# Designing a minibinder against GTP cyclohydrolase 1

The target is bacterial GTP cyclohydrolase 1, and the binder is an 81-residue minibinder.

Target sequence: MTDDFDIEDKKNIEAMGFVRGMLEYIGEDVNREGLLETPARVLAAMGEHFSGYKEDPREHLLKTFEEVEGYDEVVLVSDIEVHSHCEHHMVPFIGKAHVAYIPRDRVVGLSKLARVVNGFAKRLQVQEKLTMQIANAIEEVLDPKGVAVIIQCQHFCMCHRGVHKPDSWTTTSKLTGSFLKNPSSRLELFQLIGMKK

Starting binder sequence: GKKTIEIPDAATLDELKVLVEALADYYGVDNIQENEYNIDYYDLDPDDPVMVSLFFDDDLNKYVLSIVRGKDEIDLLFPPK

Co-folded model of the target and the binder:
């Protein structure tokens, strides 16, 4: 009668117990009506926020279109939403990513770049690491002439408990190949995304 | 078009930073992006985009001071001191 659901159910029950323990640790009454479903809702939310652990985001880049013969202009997907969590305290950072590459001989569907971003972002992260992982994935799979990844996020981190930093925005970038070496390529990119100080 | 001018006199990074700042002032550009490899001063005016850049080219073993204006580029190459 026992099937694979019994193993997964045991993991979920145990995880809900840990959530209840955290609520008790902070001084809550875990049995009050408003918190009765909270452990289950936290687990469901974590499943959505951290779904990137269930995939290798690089796989979104594997289906390519070769034979685009001589297309060597910038491919840009801008304003990709980023919803991630800082690995230090599991606090959100939220913002936008701009992802560009200059093809050598492979092109992907435009939705695939957004999926790579989301796959890495839906993990515990450091914004600098997120930027590098996206750039490296594109570089390694597509072997383009250049990659540019620019991420700007607001961090809701409370590194010093009780300190609030409401206007803290962080920009990180990684440029490779033609974007790193050629000022004209960078100028074109900055024009396309409206890059300002 | 791109034009490359080799400068025989060696220069330090600090000397070239002064020069790139002077060129940025001359072109009236005040947006700045800087990373470990590049210093870019630029203006995104769609009618007259301009970028003045300073970086080190490892392949040439030279500093490059680049002026991009529209579709034209002038690169000044300086040996390192």
């Amino acid at each position: 009668m026992t099937d694979d659901f019994d193993i997964e159910d045991k993991k979920n029950i145990e995880a809900m117990g840990f959530v209840r323990g955290m609520l008790e640790y902070i001084g809550e009454d875990v049995n009050r009506e408003g918190l009765l479903e909270t452990p289950a809702r936290v687990l469901a939310a974590m499943g959505e926020h951290f779904s990137g652990y269930k995939e290798d985001p690089r796989e979104h880049l594997l289906k390519t279109f070769e034979e685009v013969e001589g297309y060597d202009e910038v491919v840009l997907v801008s304003d990709i939403e980023v919803h991630s969590h800082c690995e230090h305290h599991m606090v959100p950072f939220i913002g936008k990513a701009h992802v560009a590459y200059i093809p050598r001989d492979r092109v992907v569907g435009l939705s695939k770049l957004a999926r790579v971003v989301n796959g890495f972002a839906k993990r515990l992260q450091v914004q600098e690491k997120l930027t590098m992982q996206i750039a490296n994935a594109i570089e390694e799979v597509l072997d383009p002439k250049g990659v540019a990844v620019i991420i700007q996020c607001q961090h809701f981190c409370m590194c010093h408990r009780g300190v609030h930093k409401p206007d803290s925005w962080t920009t990180t970038s990684k440029l490779t190949g033609s974007f790193l070496k050629n000022p004209s390529s960078r100028l074109e990119l900055f024009q396309l995304i409206g890059m300002k100080k | 078009g791109k034009k490359t001018i080799e400068i025989p006199d060696a220069a330090t990074l600090d000397e070239l930073k002064v020069l790139v700042e002077a060129l940025a002032d001359y072109y009236g550009v005040d947006n700045i992006q800087e990373n470990e490899y590049n210093i870019d001063y630029y203006d995104l005016d769609p009618d007259d985009p301009v970028m003045v850049s300073l970086f080190f080219d490892d392949d040439l073993n030279k500093y490059v001071l680049s002026i991009v204006r529209g579709k034209d580029e002038i690169d000044l190459l300086f040996p390192p001191k």

The structures, contacts and outcomes described here all come from computer prediction; none has been measured in a laboratory.

## The loop at Y37 and L44

Trial 1: What happens when L44, in a binder loop, is cut back to alanine (L44A)?

Result: L44A is expected to reduce affinity, so the starting design remains the incumbent, meaning the best design so far. L44 rests against four target residues: F190 and Q191 at the end of a helix, and G194 and M195 in the loop that follows. A44 keeps F190 and Q191 but no longer reaches G194 or M195. Elsewhere, the binder's M51 loses its contact with target R186. Two new hydrogen bonds appear, from the backbone of D45 to Q191 and from E73 to S184, but they do not make up the difference. The likely reason is size: alanine is too short to cover the greasy surface that leucine covers.

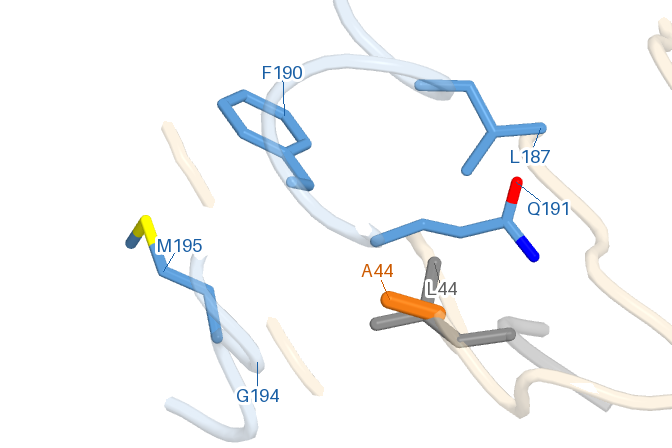
Close-up of L44A, with the old side chain in gray, the new one in orange and target residues including F190, Q191, G194 and M195 in blue. Each close-up shows one of several predicted models, with close polar atoms joined by dashes; the text goes by what most predictions agree on, which may be fewer bonds.

Trial 2: Can Y37, in the loop leading into strand 3, give up its aromatic ring for leucine (Y37L)?

Result: The replacement is predicted to be neutral, and the incumbent stays. Y37 packs against target L180, and L37 does the same. The neighboring N38 gains a hydrogen bond from its side chain to the backbone of L180, with no visible benefit to the outcome. A reasonable inference is that one nonpolar contact has simply been exchanged for another, since tyrosine and leucine can both lie against a leucine.

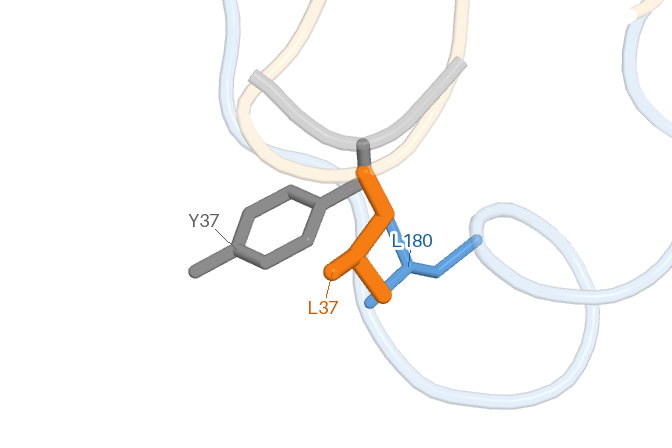
Close-up of Y37L beside target residue L180.

Trial 3: What if L44 becomes glutamate, a longer side chain with a negative charge (L44E)?

Result: The modelled interface deteriorates badly, and the incumbent is kept. L44 sits on F190, Q191, G194 and M195, whereas the variant gives no reliable placement on the target, so the contacts of E44 cannot be read. Charge is the probable culprit. Glutamate pays a price for leaving water, and F190 and M195 offer it nothing in return. Alanine at this position loses contacts; glutamate appears to cost the whole arrangement.

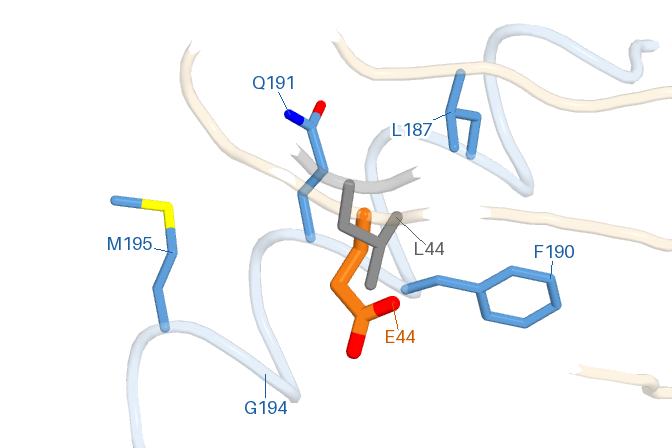
Close-up of L44E, with target residues F190, Q191, G194 and M195 among those drawn.

## Strand 3, facing R186

Trial 4: What does methionine do in place of N38, on strand 3 (N38M)?

Result: N38M is expected to enhance affinity, and it becomes the new incumbent. Before and after, residue 38 packs on target R186, so the list of its own contacts does not change. The surroundings do: S53 gains a hydrogen bond to R186, and F55 now also packs on K181. One plausible reading is that methionine, long and nonpolar, lies more favorably than asparagine along the carbon chain of the arginine, leaving the arginine's charged end to polar partners.

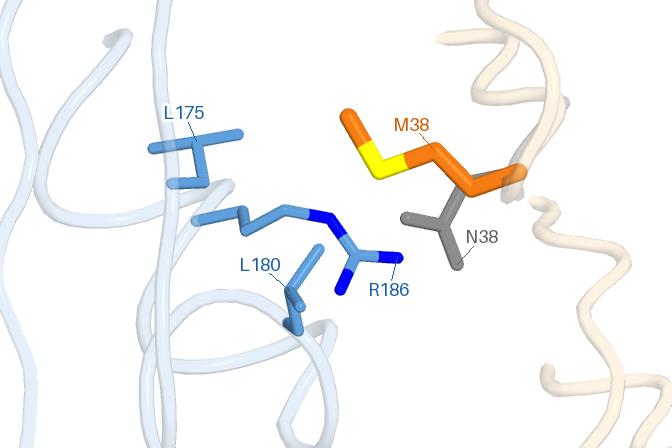
Close-up of N38M, with target residues L175, L180 and R186.

Trial 5: Do two acids near the end of strand 3 matter, if D43 becomes alanine and D45 becomes proline (D43A/D45P)?

Result: The pair is predicted to be harmless but no help either, and the incumbent carries on unchanged. In the incumbent, D43 only grazes target L187 and D45 only grazes Q191. Afterwards A43 has no lasting contact with the target, and P45 is as marginal as the aspartate was. Side chains that do so little at the interface would be expected to be replaceable, although the two were changed together and opposite small effects could cancel.

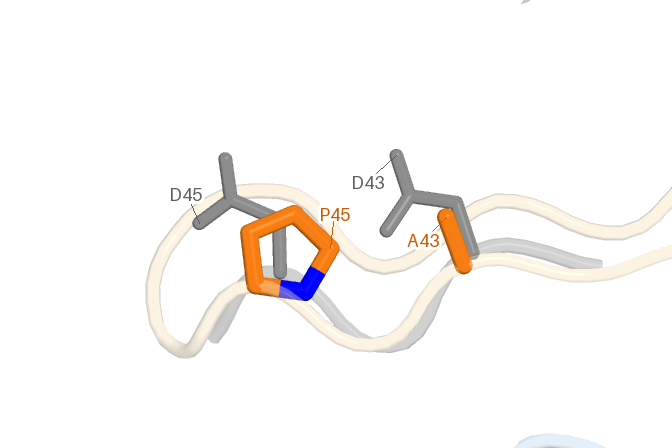
Close-up of D43A/D45P, where no target residue is close enough to be drawn.

## Strand 4 and the neighboring loop

Trial 6: Is there room for a large aromatic side chain at S53, on strand 4 (S53Y)?

Result: S53Y is predicted to bind much worse, and the incumbent holds its place. S53 packs against target P183 and hydrogen-bonds to R186. With tyrosine there, the model no longer settles on a dependable binding arrangement, so no new contacts can be described. Size is the simplest explanation: serine is small and already close to P183, and tyrosine needs far more space.

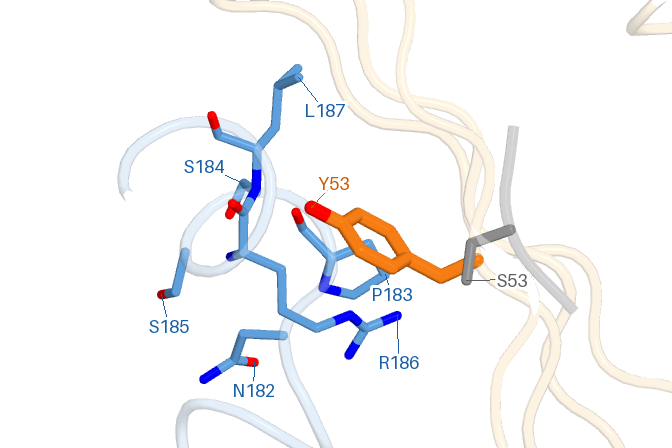
Close-up of S53Y, laid onto the earlier design's pose, with target residues including P183, S184 and R186.

Trial 7: Can methionine, about as greasy as leucine but more flexible, stand in at position 44 (L44M)?

Result: The replacement is predicted to be deleterious, and the incumbent survives. This is less obvious from residue 44 itself, because M44 touches the same four target residues as L44: F190, Q191, G194 and M195. The changes lie around it. M38 loses its packing on R186, and P49 loses L187 and Q191. In exchange, the side chain of N35 hydrogen-bonds to the backbone of S173, and Y37 both packs on and hydrogen-bonds to K174. The cost may therefore come from the disturbed neighbors, though the contacts do not prove it.

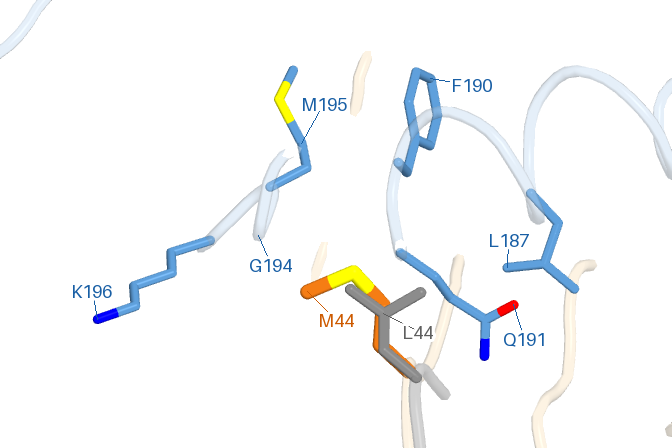
Close-up of L44M, with target residues including F190, Q191, G194 and M195.

## Strand 2 and strand 6, at the edges

Trial 8: What follows when I32, on strand 2, is made smaller and more polar as threonine (I32T)?

Result: Predicted affinity is about the same, so the incumbent does not change. I32 packs on target K197, near the end of the target chain, while T32 hardly reaches it. A contact is weakened and nothing measurable follows in the prediction. The inference is that this touch on a single lysine contributes little.

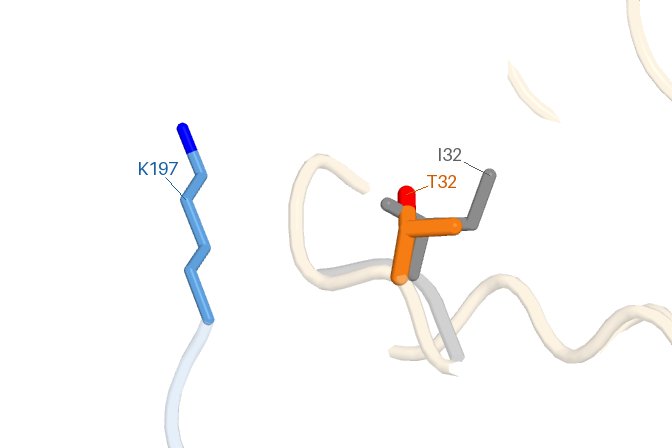
Close-up of I32T beside target residue K197.

Trial 9: What does reversing the charge of E73, on strand 6, do (E73R)?

Result: The trial is predicted to be harmful, and the incumbent remains. On contacts alone one might expect otherwise. E73 only brushes P183 and S184, whereas R73 packs on P183 and forms a hydrogen bond to N182. More contacts do not bring a better outcome here. Charge offers a tentative explanation, since the replacement puts a positive side chain into a region where the target already presents K181.

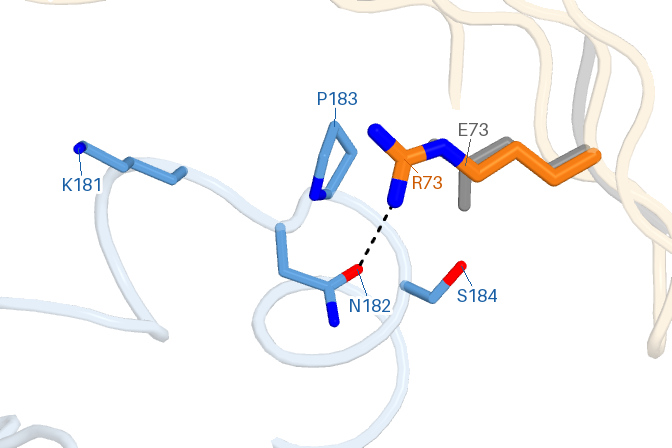
Close-up of E73R, with target residues K181, N182, P183 and S184.

Trial 10: What if N31, on strand 2, becomes aspartate while position 38 goes back to asparagine (N31D/M38N)?

Result: Together these replacements are expected to reduce affinity, and the incumbent is retained. The side chain of N31 hydrogen-bonds to the backbone of K197; D31 barely meets that residue. N38 keeps packing on R186 and adds a hydrogen bond to it, but S53 loses its own hydrogen bond to R186, and Y42 loses one to the backbone of M195. Undoing M38 fits the gain predicted when it was introduced, so it may account for part of the loss. How much N31D adds cannot be separated.

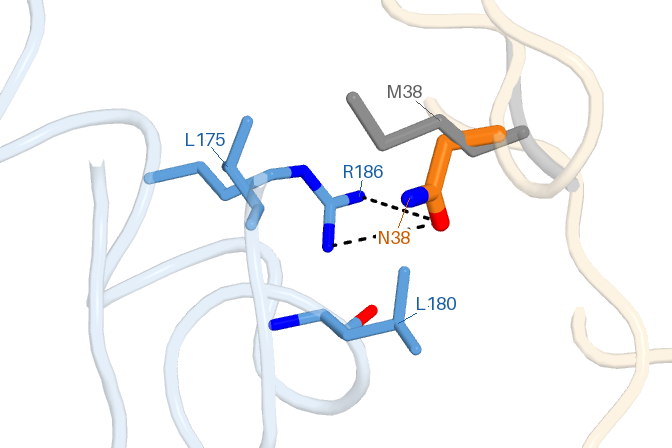
Close-up of M38N, with target residues L175, L180 and R186.

## Strand 4 again, around P183 and L187

Trial 11: Can strand 4 take a proline at S53 along with a tyrosine at F55 (S53P/F55Y)?

Result: The modelled interface worsens dramatically, and the incumbent stands. S53 packs on P183 and hydrogen-bonds to R186, while F55 packs on K181 and P183. The variant has no trustworthy pose, so what P53 and Y55 would touch is unknown. Proline is a natural suspect, because it lacks the backbone hydrogen that strands use for pairing. Still, F55Y was not tried alone, and its share is open.

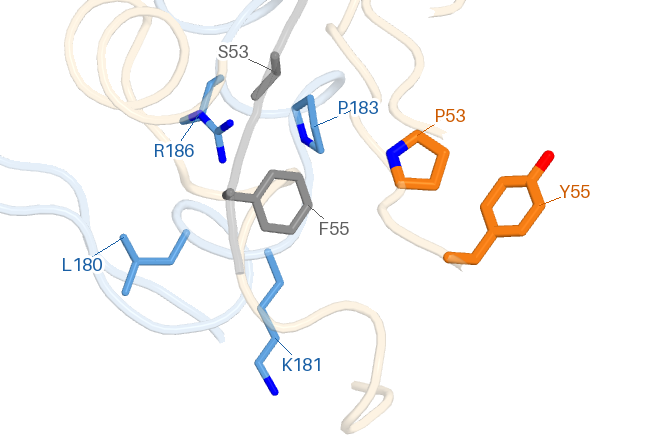
Close-up of S53P/F55Y, laid onto the earlier design's pose, with target residues L180, K181, P183 and R186.

Trial 12: Does one extra carbon at V50, also on strand 4, make a difference (V50L)?

Result: V50L is predicted to be neutral, leaving the incumbent as it is. Both valine and leucine only skim target L187. Two contacts disappear elsewhere, the hydrogen bond from Y42 to the backbone of M195 and the packing of L44 on G194, yet the outcome does not move. The likely reason is that the new side chain is much like the old one and neither is well engaged.

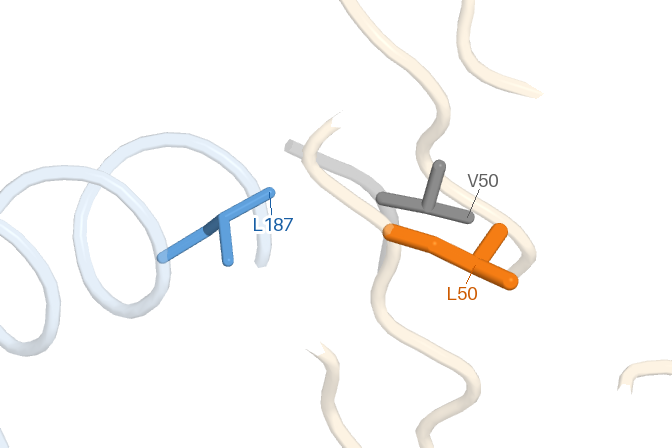
Close-up of V50L beside target residue L187.

## Strand 2, facing F190 and M195

Trial 13: What happens when the polar Q33, on strand 2, becomes leucine (Q33L)?

Result: Q33L is predicted to bind far better, and it becomes the new incumbent. Q33 packs on F190 and M195; L33 keeps both and adds S173. Around it, M38 reaches L180, D40 packs on F190 and D57 packs on K181. The hydrogen bond from Y42 to the backbone of M195 goes, as does the contact between L44 and G194, without spoiling the gain. Polarity is the probable reason: between a phenylalanine and a methionine, leucine is at home, while glutamine must bury a polar group.

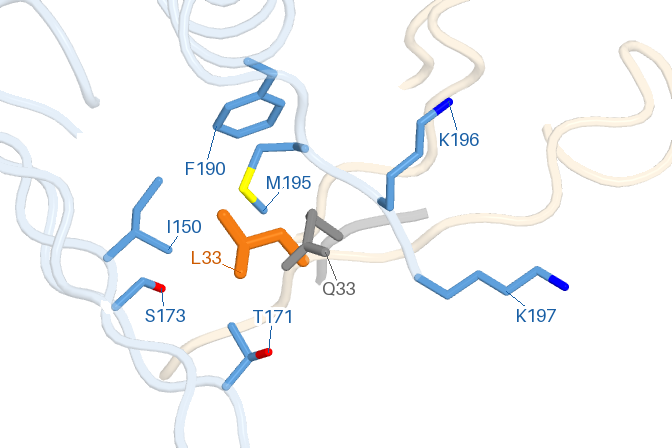
Close-up of Q33L, with target residues including S173, F190 and M195.

Trial 14: Does V50L behave differently now that L33 is in place?

Result: There is no predicted change in affinity, and the incumbent stays put. Residue 50 still only skims L187, as valine or as leucine, and no other contact shifts. Seeing the same outcome in two backgrounds strengthens the inference that this position has little influence, at least between these two similar side chains.

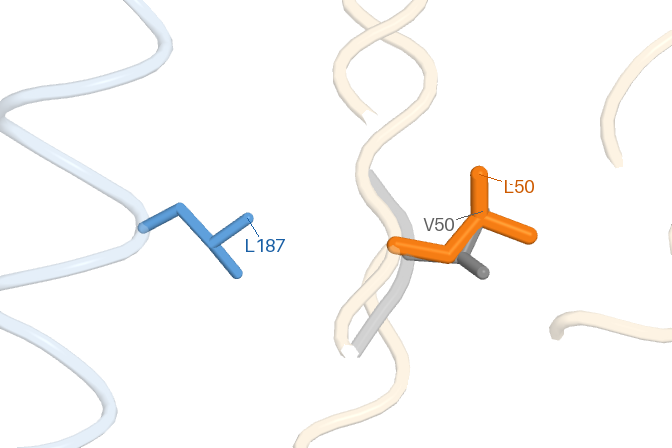
Close-up of V50L in the later background, beside target residue L187.

## Loop positions 37 and 44 together

Trial 15: What if Y37 becomes aspartate and L44 becomes isoleucine at once (Y37D/L44I)?

Result: The pair is predicted to be beneficial, and it replaces the incumbent. Y37 packs on K174 beforehand; D37 forms a salt bridge with that lysine and also packs on L180. L44 touches F190, Q191 and M195, and I44 touches those three plus G194. Opposite charges meeting at K174 offer a sensible reason for a gain, and isoleucine keeps position 44 nonpolar. Neither replacement was tried alone, so the credit cannot be divided.

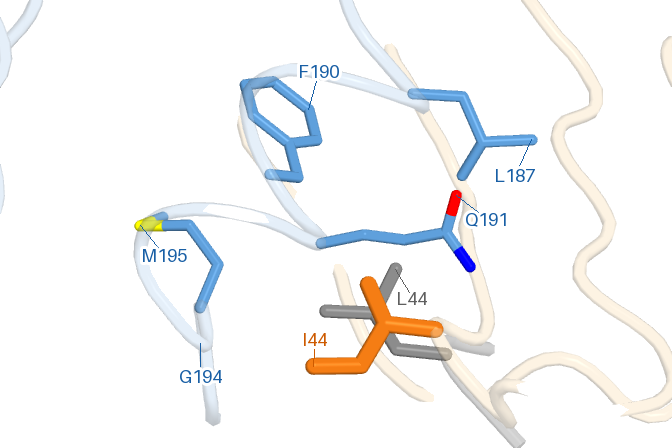
Close-up of L44I, with target residues including F190, Q191, G194 and M195.

The overall best design is this last incumbent, which carries Q33L, Y37D, N38M and L44I and is predicted to bind far better than the starting design.

Final binder sequence: GKKTIEIPDAATLDELKVLVEALADYYGVDNILENEDMIDYYDIDPDDPVMVSLFFDDDLNKYVLSIVRGKDEIDLLFPPK

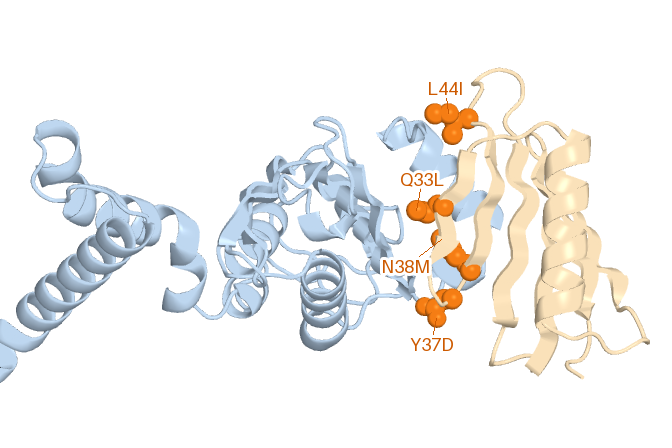
The whole final complex, with the target in pale blue, the binder in pale orange and the side chains that differ from the start as orange spheres.

## What this target wants from a binder

The predictions favor a nonpolar center facing F190 and M195. Position 33 calls for a greasy side chain such as leucine rather than glutamine. Position 44 calls for a branched, nonpolar one: leucine serves well, isoleucine is accepted in the best design, and alanine, methionine and especially glutamate fare worse. Position 38, against R186, favors methionine over asparagine.

Around that center, the target is rich in positive charge, and the final model answers with acids: D30 to K197, D37 to K174, D40 to R186, and D57, D58 and D59 to K181. Of these only D37 was introduced along the way, and its benefit is tied up with L44I. The penalty for E73R is at least in keeping with the pattern.

Position 53, close to P183, is best left as a small serine; the tyrosine there and the proline, tested alongside F55Y, both come out much worse. Positions 32 and 50 tolerate the modest replacements tried, and so do 43 and 45 when changed together, so they are poor places to look for large gains. The things to avoid are charge against F190 and M195, bulk at position 53, and the assumption that more contacts must mean a better binder.